A phenylalanine on one of the target's helices stood out at this site, with side chains from two binder helices gathered around it. The target was riboflavin kinase from Candidatus Aenigmatarchaeota archaeon, and the binder was a 67-residue minibinder. All structures and shifts in binding described here came from computation, not experiment.

Target sequence: MRLKGRVVPGAMRGGMLIEKFYFRIKALLGFEPFKGTLNIKLEKPVEIEDFTTKTVDHILLDGRRMIEVYLAPAVLHVHAGGKMHDHESWAVRFAAPHQQKDLIEIIDKEKLEEKLNLKEGTELEITLFEQRKPEKGPPGMGLMRRIYGRESRLSI

Starting binder: PSEDEYLEIFEKIKKKLGDFEKLKKMKFLELAEIVREKIKKNVDVPLTELEIAFLAEVIADYIKENQ

Here is the predicted structure of the unmutated complex.
């Protein structure tokens, strides 16, 4: 699926979340991620789960909230310098309640704004690949409840 | 590993880490790397790099958020 979008300013949140999942992201993707994301506002919302090949779970704040990390292969199509550039990368969504589904983030080994000369407002296209079943990560919710729940903390 | 096996590893590594007060003050990535090395050295069950990374980051998060 080919989607239209534009580069938007990111918050420091993407970099902070990459630090929380750094070694898992590295293990899943096979490279050391740049500690920041390229932020893209899409013309229409997208369910990243439909394109996701890898996932991880994490509990945030007081052990009651969970952020899932969805990772989908992506190709960025950027028109710059009179030429079309195609760059293979990874779409990421740090899923949370009430998240914006027209916002997508890109994780790469490099800072893409510098590598691809992207500025706020730059228009681009993204190709995502429809998937049926993501790769399963380690158990998340059940284990997290036991670690943060009374029985896990008070028993063995 | 099953959830029970992960919990056994979690509790074993908690005991081996000792003083959480010093650990809580570390930057998250530094703490997660220390825990990751502790798991590699002290856990006999074969674990993938992803499973080790998961445990390390969960334990580091637990230390930073609790006590």

That phenylalanine, Phe23, lay beside target Arg24, facing binder helices 2 and 3. A second target patch, including Leu143, Arg146, Ile147 and Tyr148, met helices 1 and 3. Each round mutated the best design so far and was judged against it, and mutations were kept only when the variant ranked higher.

Round 1 put aspartate in place of Glu57 and serine in place of Glu65, and came out behind in the prediction. Glu57, on helix 3, had formed a salt bridge with target Arg24 and hydrogen bonds to the backbone of target Tyr22 and Phe23, while Glu65 hardly reached the target. The variant could not be placed reliably, but aspartate may be too short for those bonds.

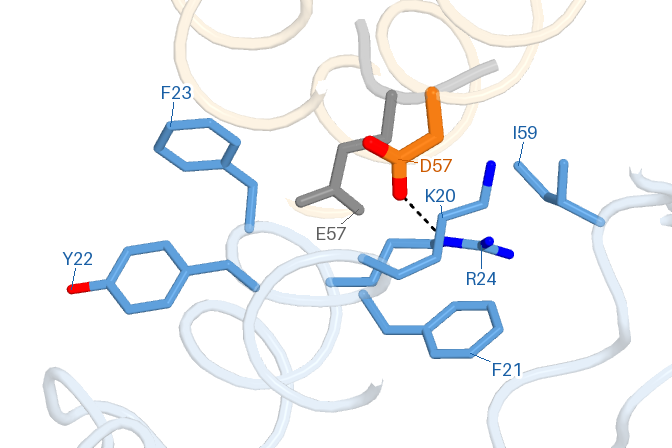
Aspartate in place of Glu57 near target Tyr22, Phe23 and Arg24, with the old side chain gray, the new one orange and target residues blue. Throughout, dashed lines are the polar contacts of just the one model drawn; only those that persist from model to model count as bonds in the text.

With lysine in place of Glu33 and leucine in place of Phe54, predicted affinity increased in round 2, and both mutations were kept. Position 33, on helix 2, still lay against target Phe23. Leu54, on helix 3, retained target Arg24 and Pro138 but gave up Leu143 and Met144. These contacts do not explain the gain.

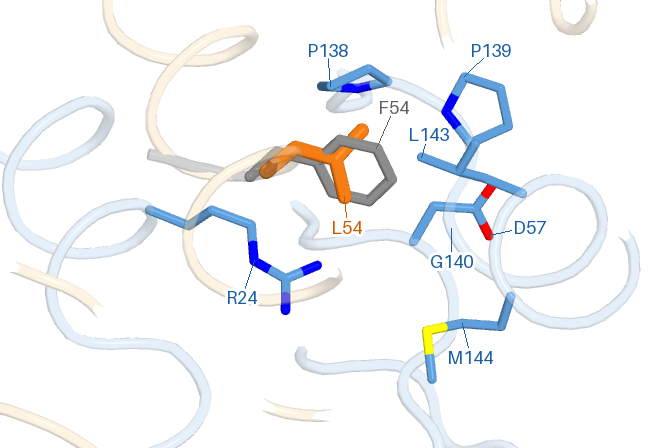
Leucine in place of Phe54, with target Arg24, Pro138, Leu143 and Met144.

Round 3, glutamine in place of Leu29 and aspartate in place of Glu57, scored far below the best design so far. Leu29, on helix 2, had covered target Tyr22 and Phe23. No dependable pose emerged, though losing that hydrophobic cover plausibly compounded the shortening at 57.

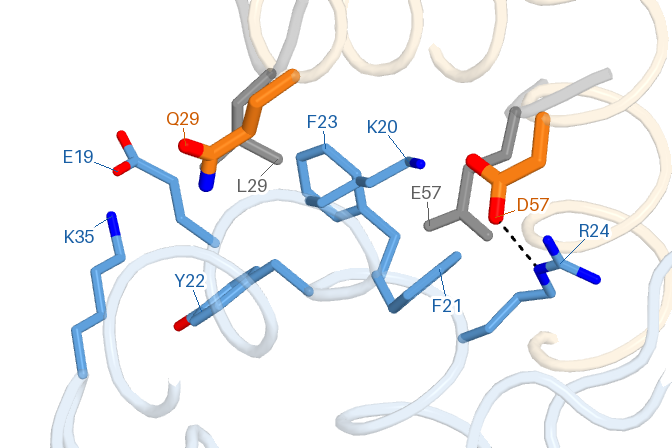
Aspartate in place of Glu57 and glutamine in place of Leu29, around target Tyr22 and Phe23.

Tyrosine in place of Leu29 and leucine in place of Glu57 sharply decreased predicted affinity in round 4. The binder's placement was uncertain, but a leucine side chain cannot supply the hydrogen bonds or salt bridge that Glu57 had made.

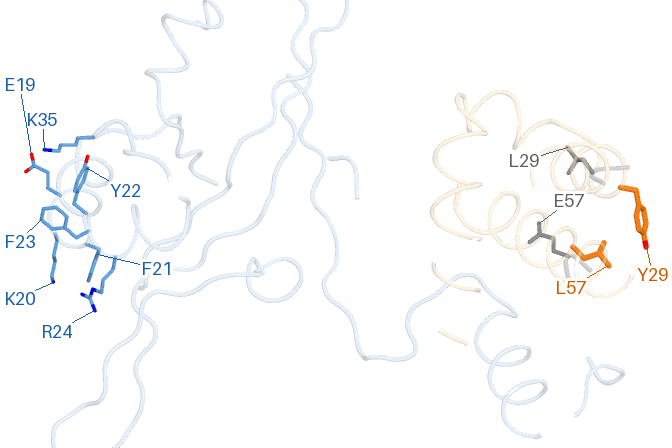
Leucine in place of Glu57 and tyrosine in place of Leu29, near target Phe23 and Arg24.

Round 5 tried tyrosine in place of Phe28 and lysine in place of Leu29, and fell far behind in the prediction. Phe28 had rested on target Glu19 and Lys20. The model settled on no clear arrangement; perhaps a new positive charge was unwelcome near target Lys20 and Lys35.

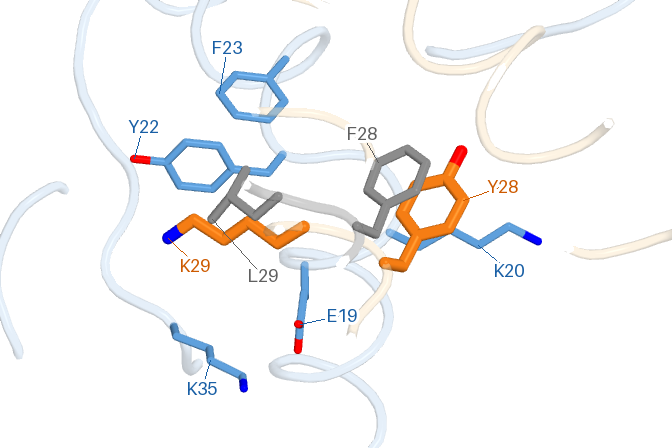
Lysine in place of Leu29 and tyrosine in place of Phe28, by target Lys20, Tyr22 and Lys35.

Leucine in place of Val58 and phenylalanine in place of Tyr62 left predicted affinity about level in round 6, so neither was kept. On helix 3, Leu58 reached beyond target Met144 to Leu143 and Ile147, while Phe62 held target Tyr148 but lost Ile147. The changes may have offset each other.

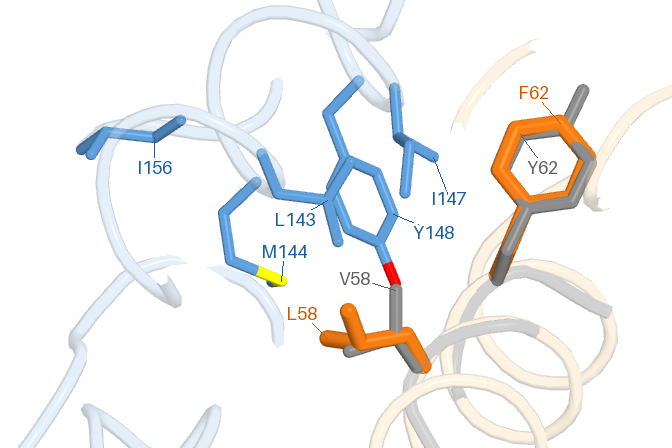
Leucine in place of Val58 and phenylalanine in place of Tyr62, with target Met144, Ile147 and Tyr148.

In round 7, serine in place of Ala53 and arginine in place of Tyr62 were expected to reduce affinity greatly. Ala53 had nestled against target Phe23 and Arg24, and Tyr62 against target Ile147 and Tyr148. Making both spots more polar probably weakened that packing, though there was no trustworthy pose to check.

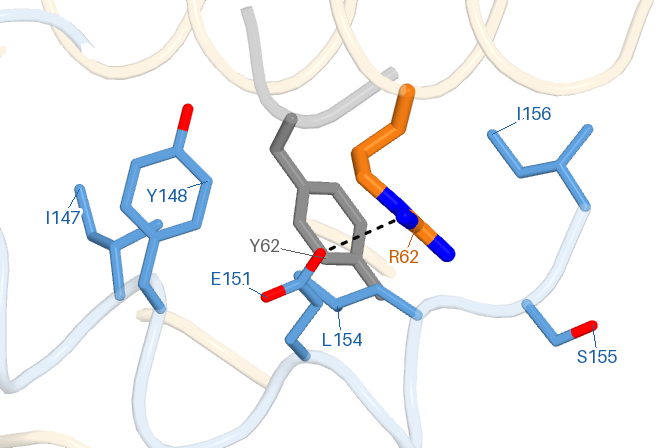
Arginine in place of Tyr62, near target Ile147, Tyr148 and Glu151.

Round 8 brought tyrosine in place of Phe10 and arginine in place of Glu57, and scored far lower. Phe10, on helix 1, had touched target Ile147. The new geometry was unresolved, but arginine at 57 would be expected to repel target Arg24.

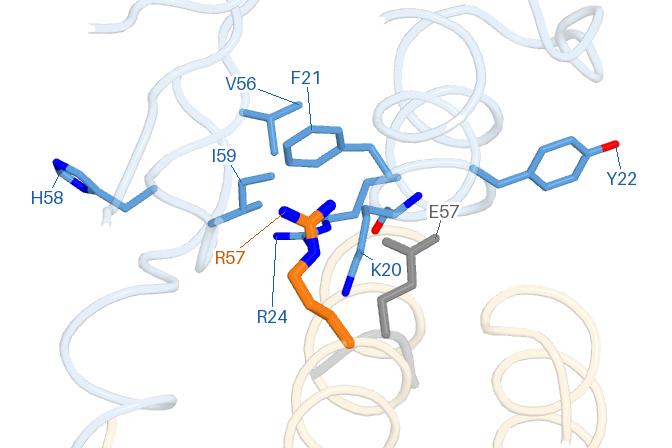
Arginine in place of Glu57, laid onto the earlier pose beside target Phe21 and Arg24.

Aspartate in place of Glu49 and lysine in place of Tyr62 decreased predicted affinity in round 9. Position 49 still only grazed target Ala27. Lys62 left target Ile147 and Tyr148 for Leu154 and Ile156, and the binder shifted, losing the packing of Glu57 against target Phe23. The ring at 62 may have helped seat the whole binder.

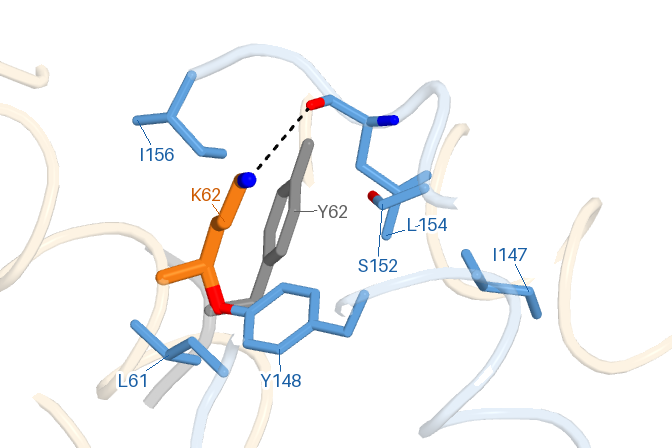
Lysine in place of Tyr62, with target Tyr148, Leu154 and Ile156.

Round 10, with asparagine in place of Glu3 and histidine in place of Leu29, came out behind in the prediction. Asn3, on helix 1, lost the salt bridge to target Arg146. His29 kept target Tyr22 and Phe23 and added Lys35. Either the missing charge or the more polar packing could have been responsible.

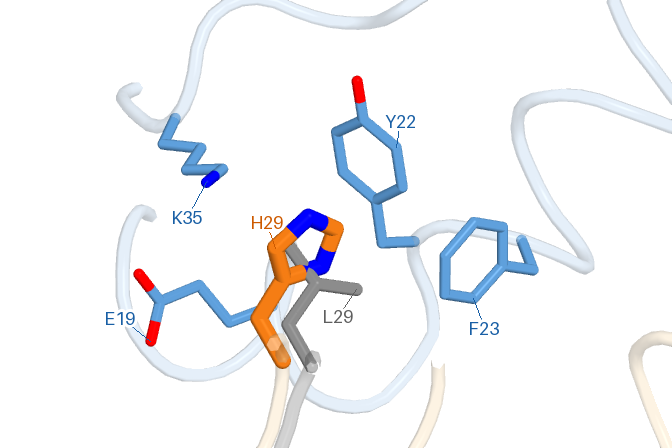
Histidine in place of Leu29, beside target Tyr22, Phe23 and Lys35.

With tyrosine in place of Phe10 and serine in place of Glu49, predicted affinity dropped steeply in round 11. No reliable complex was found. Since Glu49 had made little contact, suspicion falls on the new hydroxyl near hydrophobic target Ile147, although that mutation was never tested alone.

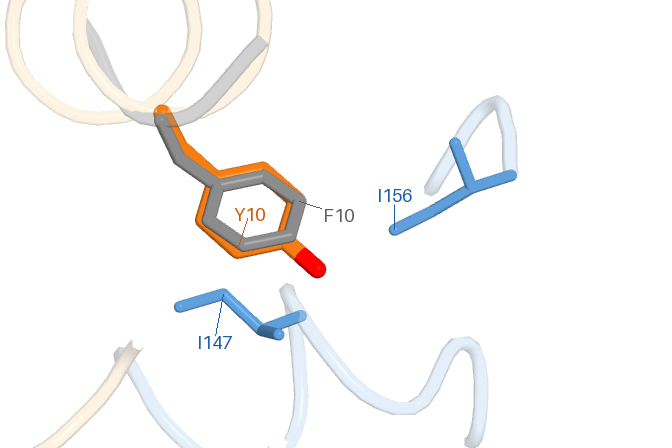
Tyrosine in place of Phe10, overlaid on the earlier pose with target Ile147 and Ile156.

Round 12 put tyrosine in place of Leu54 and tryptophan in place of Tyr62, scored about even, and was not carried forward. Tyr54 still met target Arg24 and Pro138, and Trp62 still met target Ile147 and Tyr148, suggesting room for large rings at both positions.

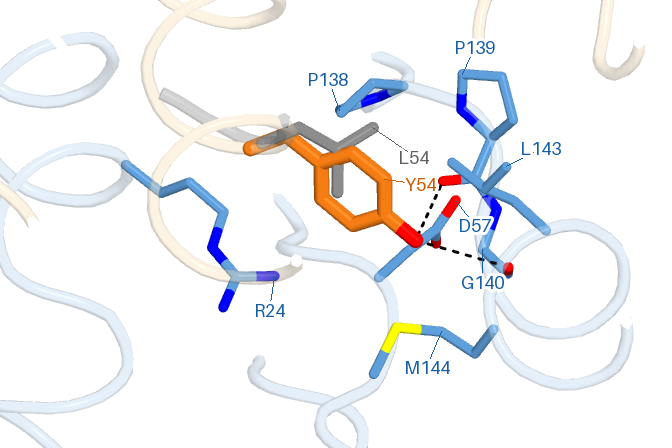
Tyrosine in place of Leu54, near target Arg24 and Pro138.

Lysine in place of Asp4 and glycine in place of Leu50 left round 13 far behind in the prediction. Asp4 had paired with target Arg146, and Leu50, on helix 3, had sat among target Arg24, Ala27, Leu28 and Pro138. The pose was in doubt, but charge repulsion and an emptied pocket are both plausible causes.

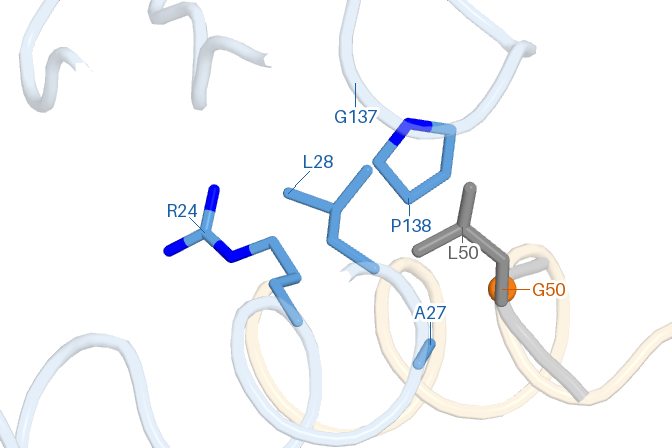
Glycine in place of Leu50, among target Arg24, Ala27, Leu28 and Pro138.

In round 14, aspartate in place of Glu3 and glutamine in place of Leu29 were expected to reduce affinity. Asp3 touched target Arg146 without the salt bridge. Gln29 gained a hydrogen bond to target Lys35 but let go of Phe23, and the new bond apparently did not repay the losses.

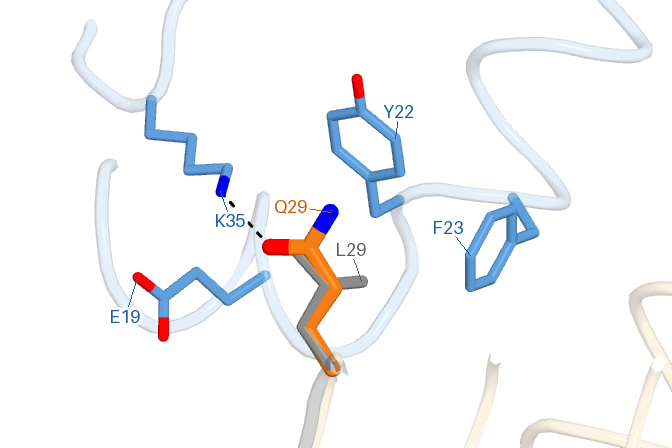
Glutamine in place of Leu29, with target Tyr22, Phe23 and Lys35.

Leucine in place of Phe10 and valine in place of Asn66 made little difference to the prediction in round 15, and were dropped. Leu10 preserved the contact with target Ile147, suggesting that a ring was optional there. Position 66, in the binder's tail, had no lasting contact before or after.

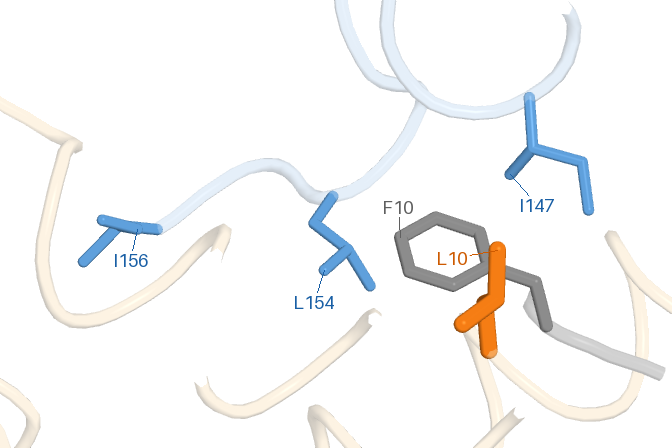
Leucine in place of Phe10, near target Ile147, Leu154 and Ile156.

Round 16, tryptophan in place of Lys33 and tyrosine in place of Leu55, scored far below the best design so far. Lys33 had leaned on target Phe23, while Leu55 only brushed target Leu143. The added bulk may have crowded the interface or the binder's core, but the modelled complex was too uncertain to tell.

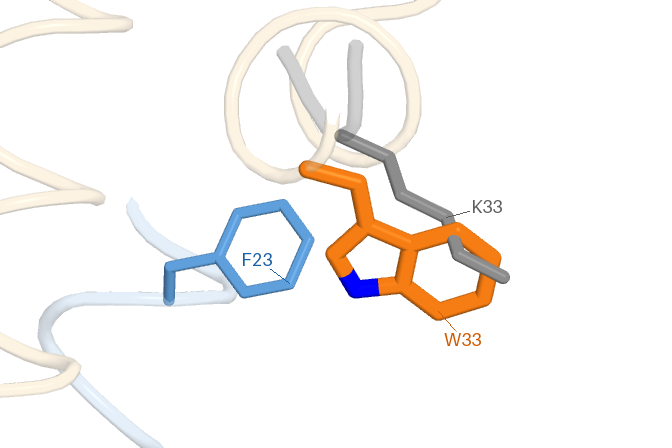
Tryptophan in place of Lys33, superimposed on the earlier pose beside target Phe23.

Phenylalanine in place of Tyr6 and isoleucine in place of Arg36 came out ahead in the prediction in round 17, and both were carried forward. Phe6, on helix 1, stayed against target Leu143. Ile36, on helix 2, kept target Phe23 while removing a positive charge near target Lys26. Less repulsion is a likely contributor, though the two mutations were not separated.

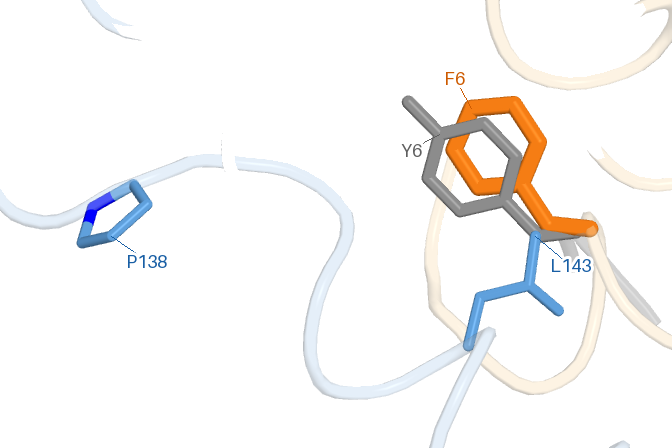
Phenylalanine in place of Tyr6, with target Pro138 and Leu143.

Round 18 put glutamine in place of both Ala32 and Glu57, a pair expected to enhance affinity and therefore kept. Gln32, on helix 2, still touched target Phe23 and added a hydrogen bond to the backbone of target Glu19. Gln57 exchanged the salt bridge with target Arg24 for a hydrogen bond, and bonded to the target backbone at Lys20 instead of Tyr22 and Phe23. Reach and hydrogen bonding may thus matter more than charge at 57, at least alongside Gln32.

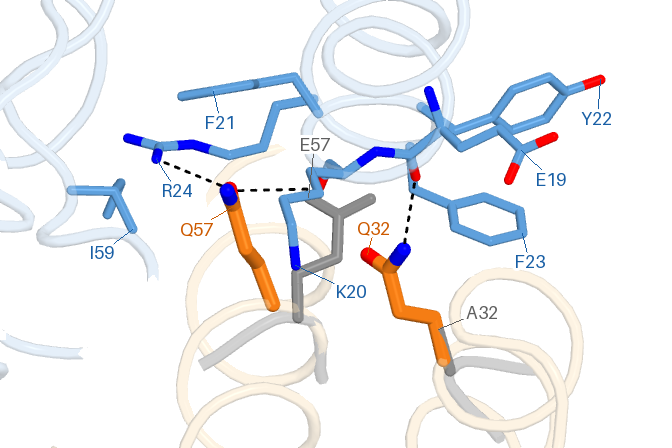
Glutamine in place of both Glu57 and Ala32, around target Glu19, Lys20, Phe23 and Arg24.

With tyrosine in place of Leu7 and phenylalanine in place of Glu51, predicted affinity decreased in round 19. Tyr7 made firmer contact with target Arg146, but binder positions 50, 51 and 54 all lost target Pro138, and binder Glu11 lost its salt bridge to target Arg150. Those losses probably outweighed the new packing.

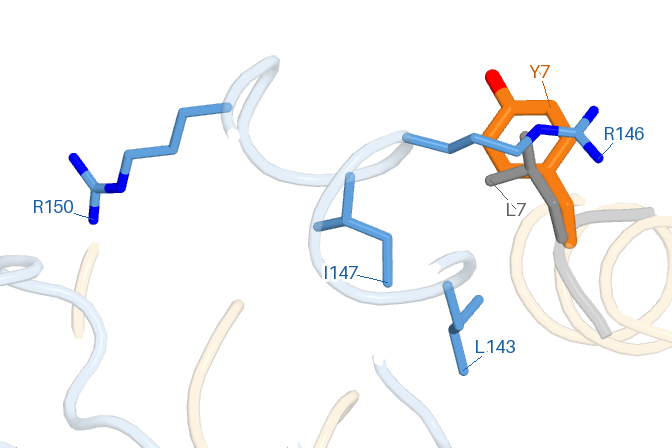
Tyrosine in place of Leu7, by target Leu143, Arg146, Ile147 and Arg150.

The best design overall came from round 18 and scored far above the start, with a confidently modelled interface. It carried Phe6, Gln32, Lys33, Ile36, Leu54 and Gln57.

Final binder: PSEDEFLEIFEKIKKKLGDFEKLKKMKFLELQKIVIEKIKKNVDVPLTELEIALLAQVIADYIKENQ

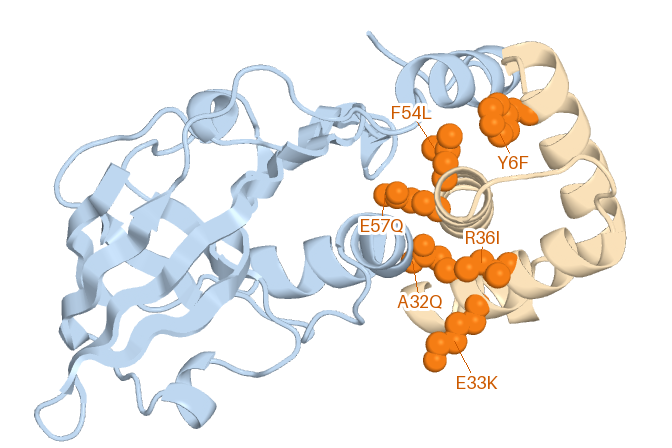
The whole final complex, with the target pale blue, the binder pale orange and side chains that differ from the start as orange spheres.

Since mutations always came in pairs, preferences at single positions remain inferences. Around target Phe23 and Arg24, the predictions favored a binder with hydrophobic Leu29, Ile36 and Leu50, a small Ala53, and glutamines at 32 and 57 reaching the target backbone. Leucine or tyrosine at 54 suited target Pro138. Along target Leu143 to Tyr148, they favored nonpolar side chains at binder positions 6, 10 and 58 and an aromatic ring at 62, with acids at 3, 4 and 11 near target Arg146 and Arg150.

The predictions argued against aspartate, leucine or arginine at binder position 57, more polar residues at 29, tyrosine at 10 and glycine at 50. Positive charge at 4, 36 or 62 also looked unfavorable, as did large rings added together at 33 and 55 or at 7 and 51.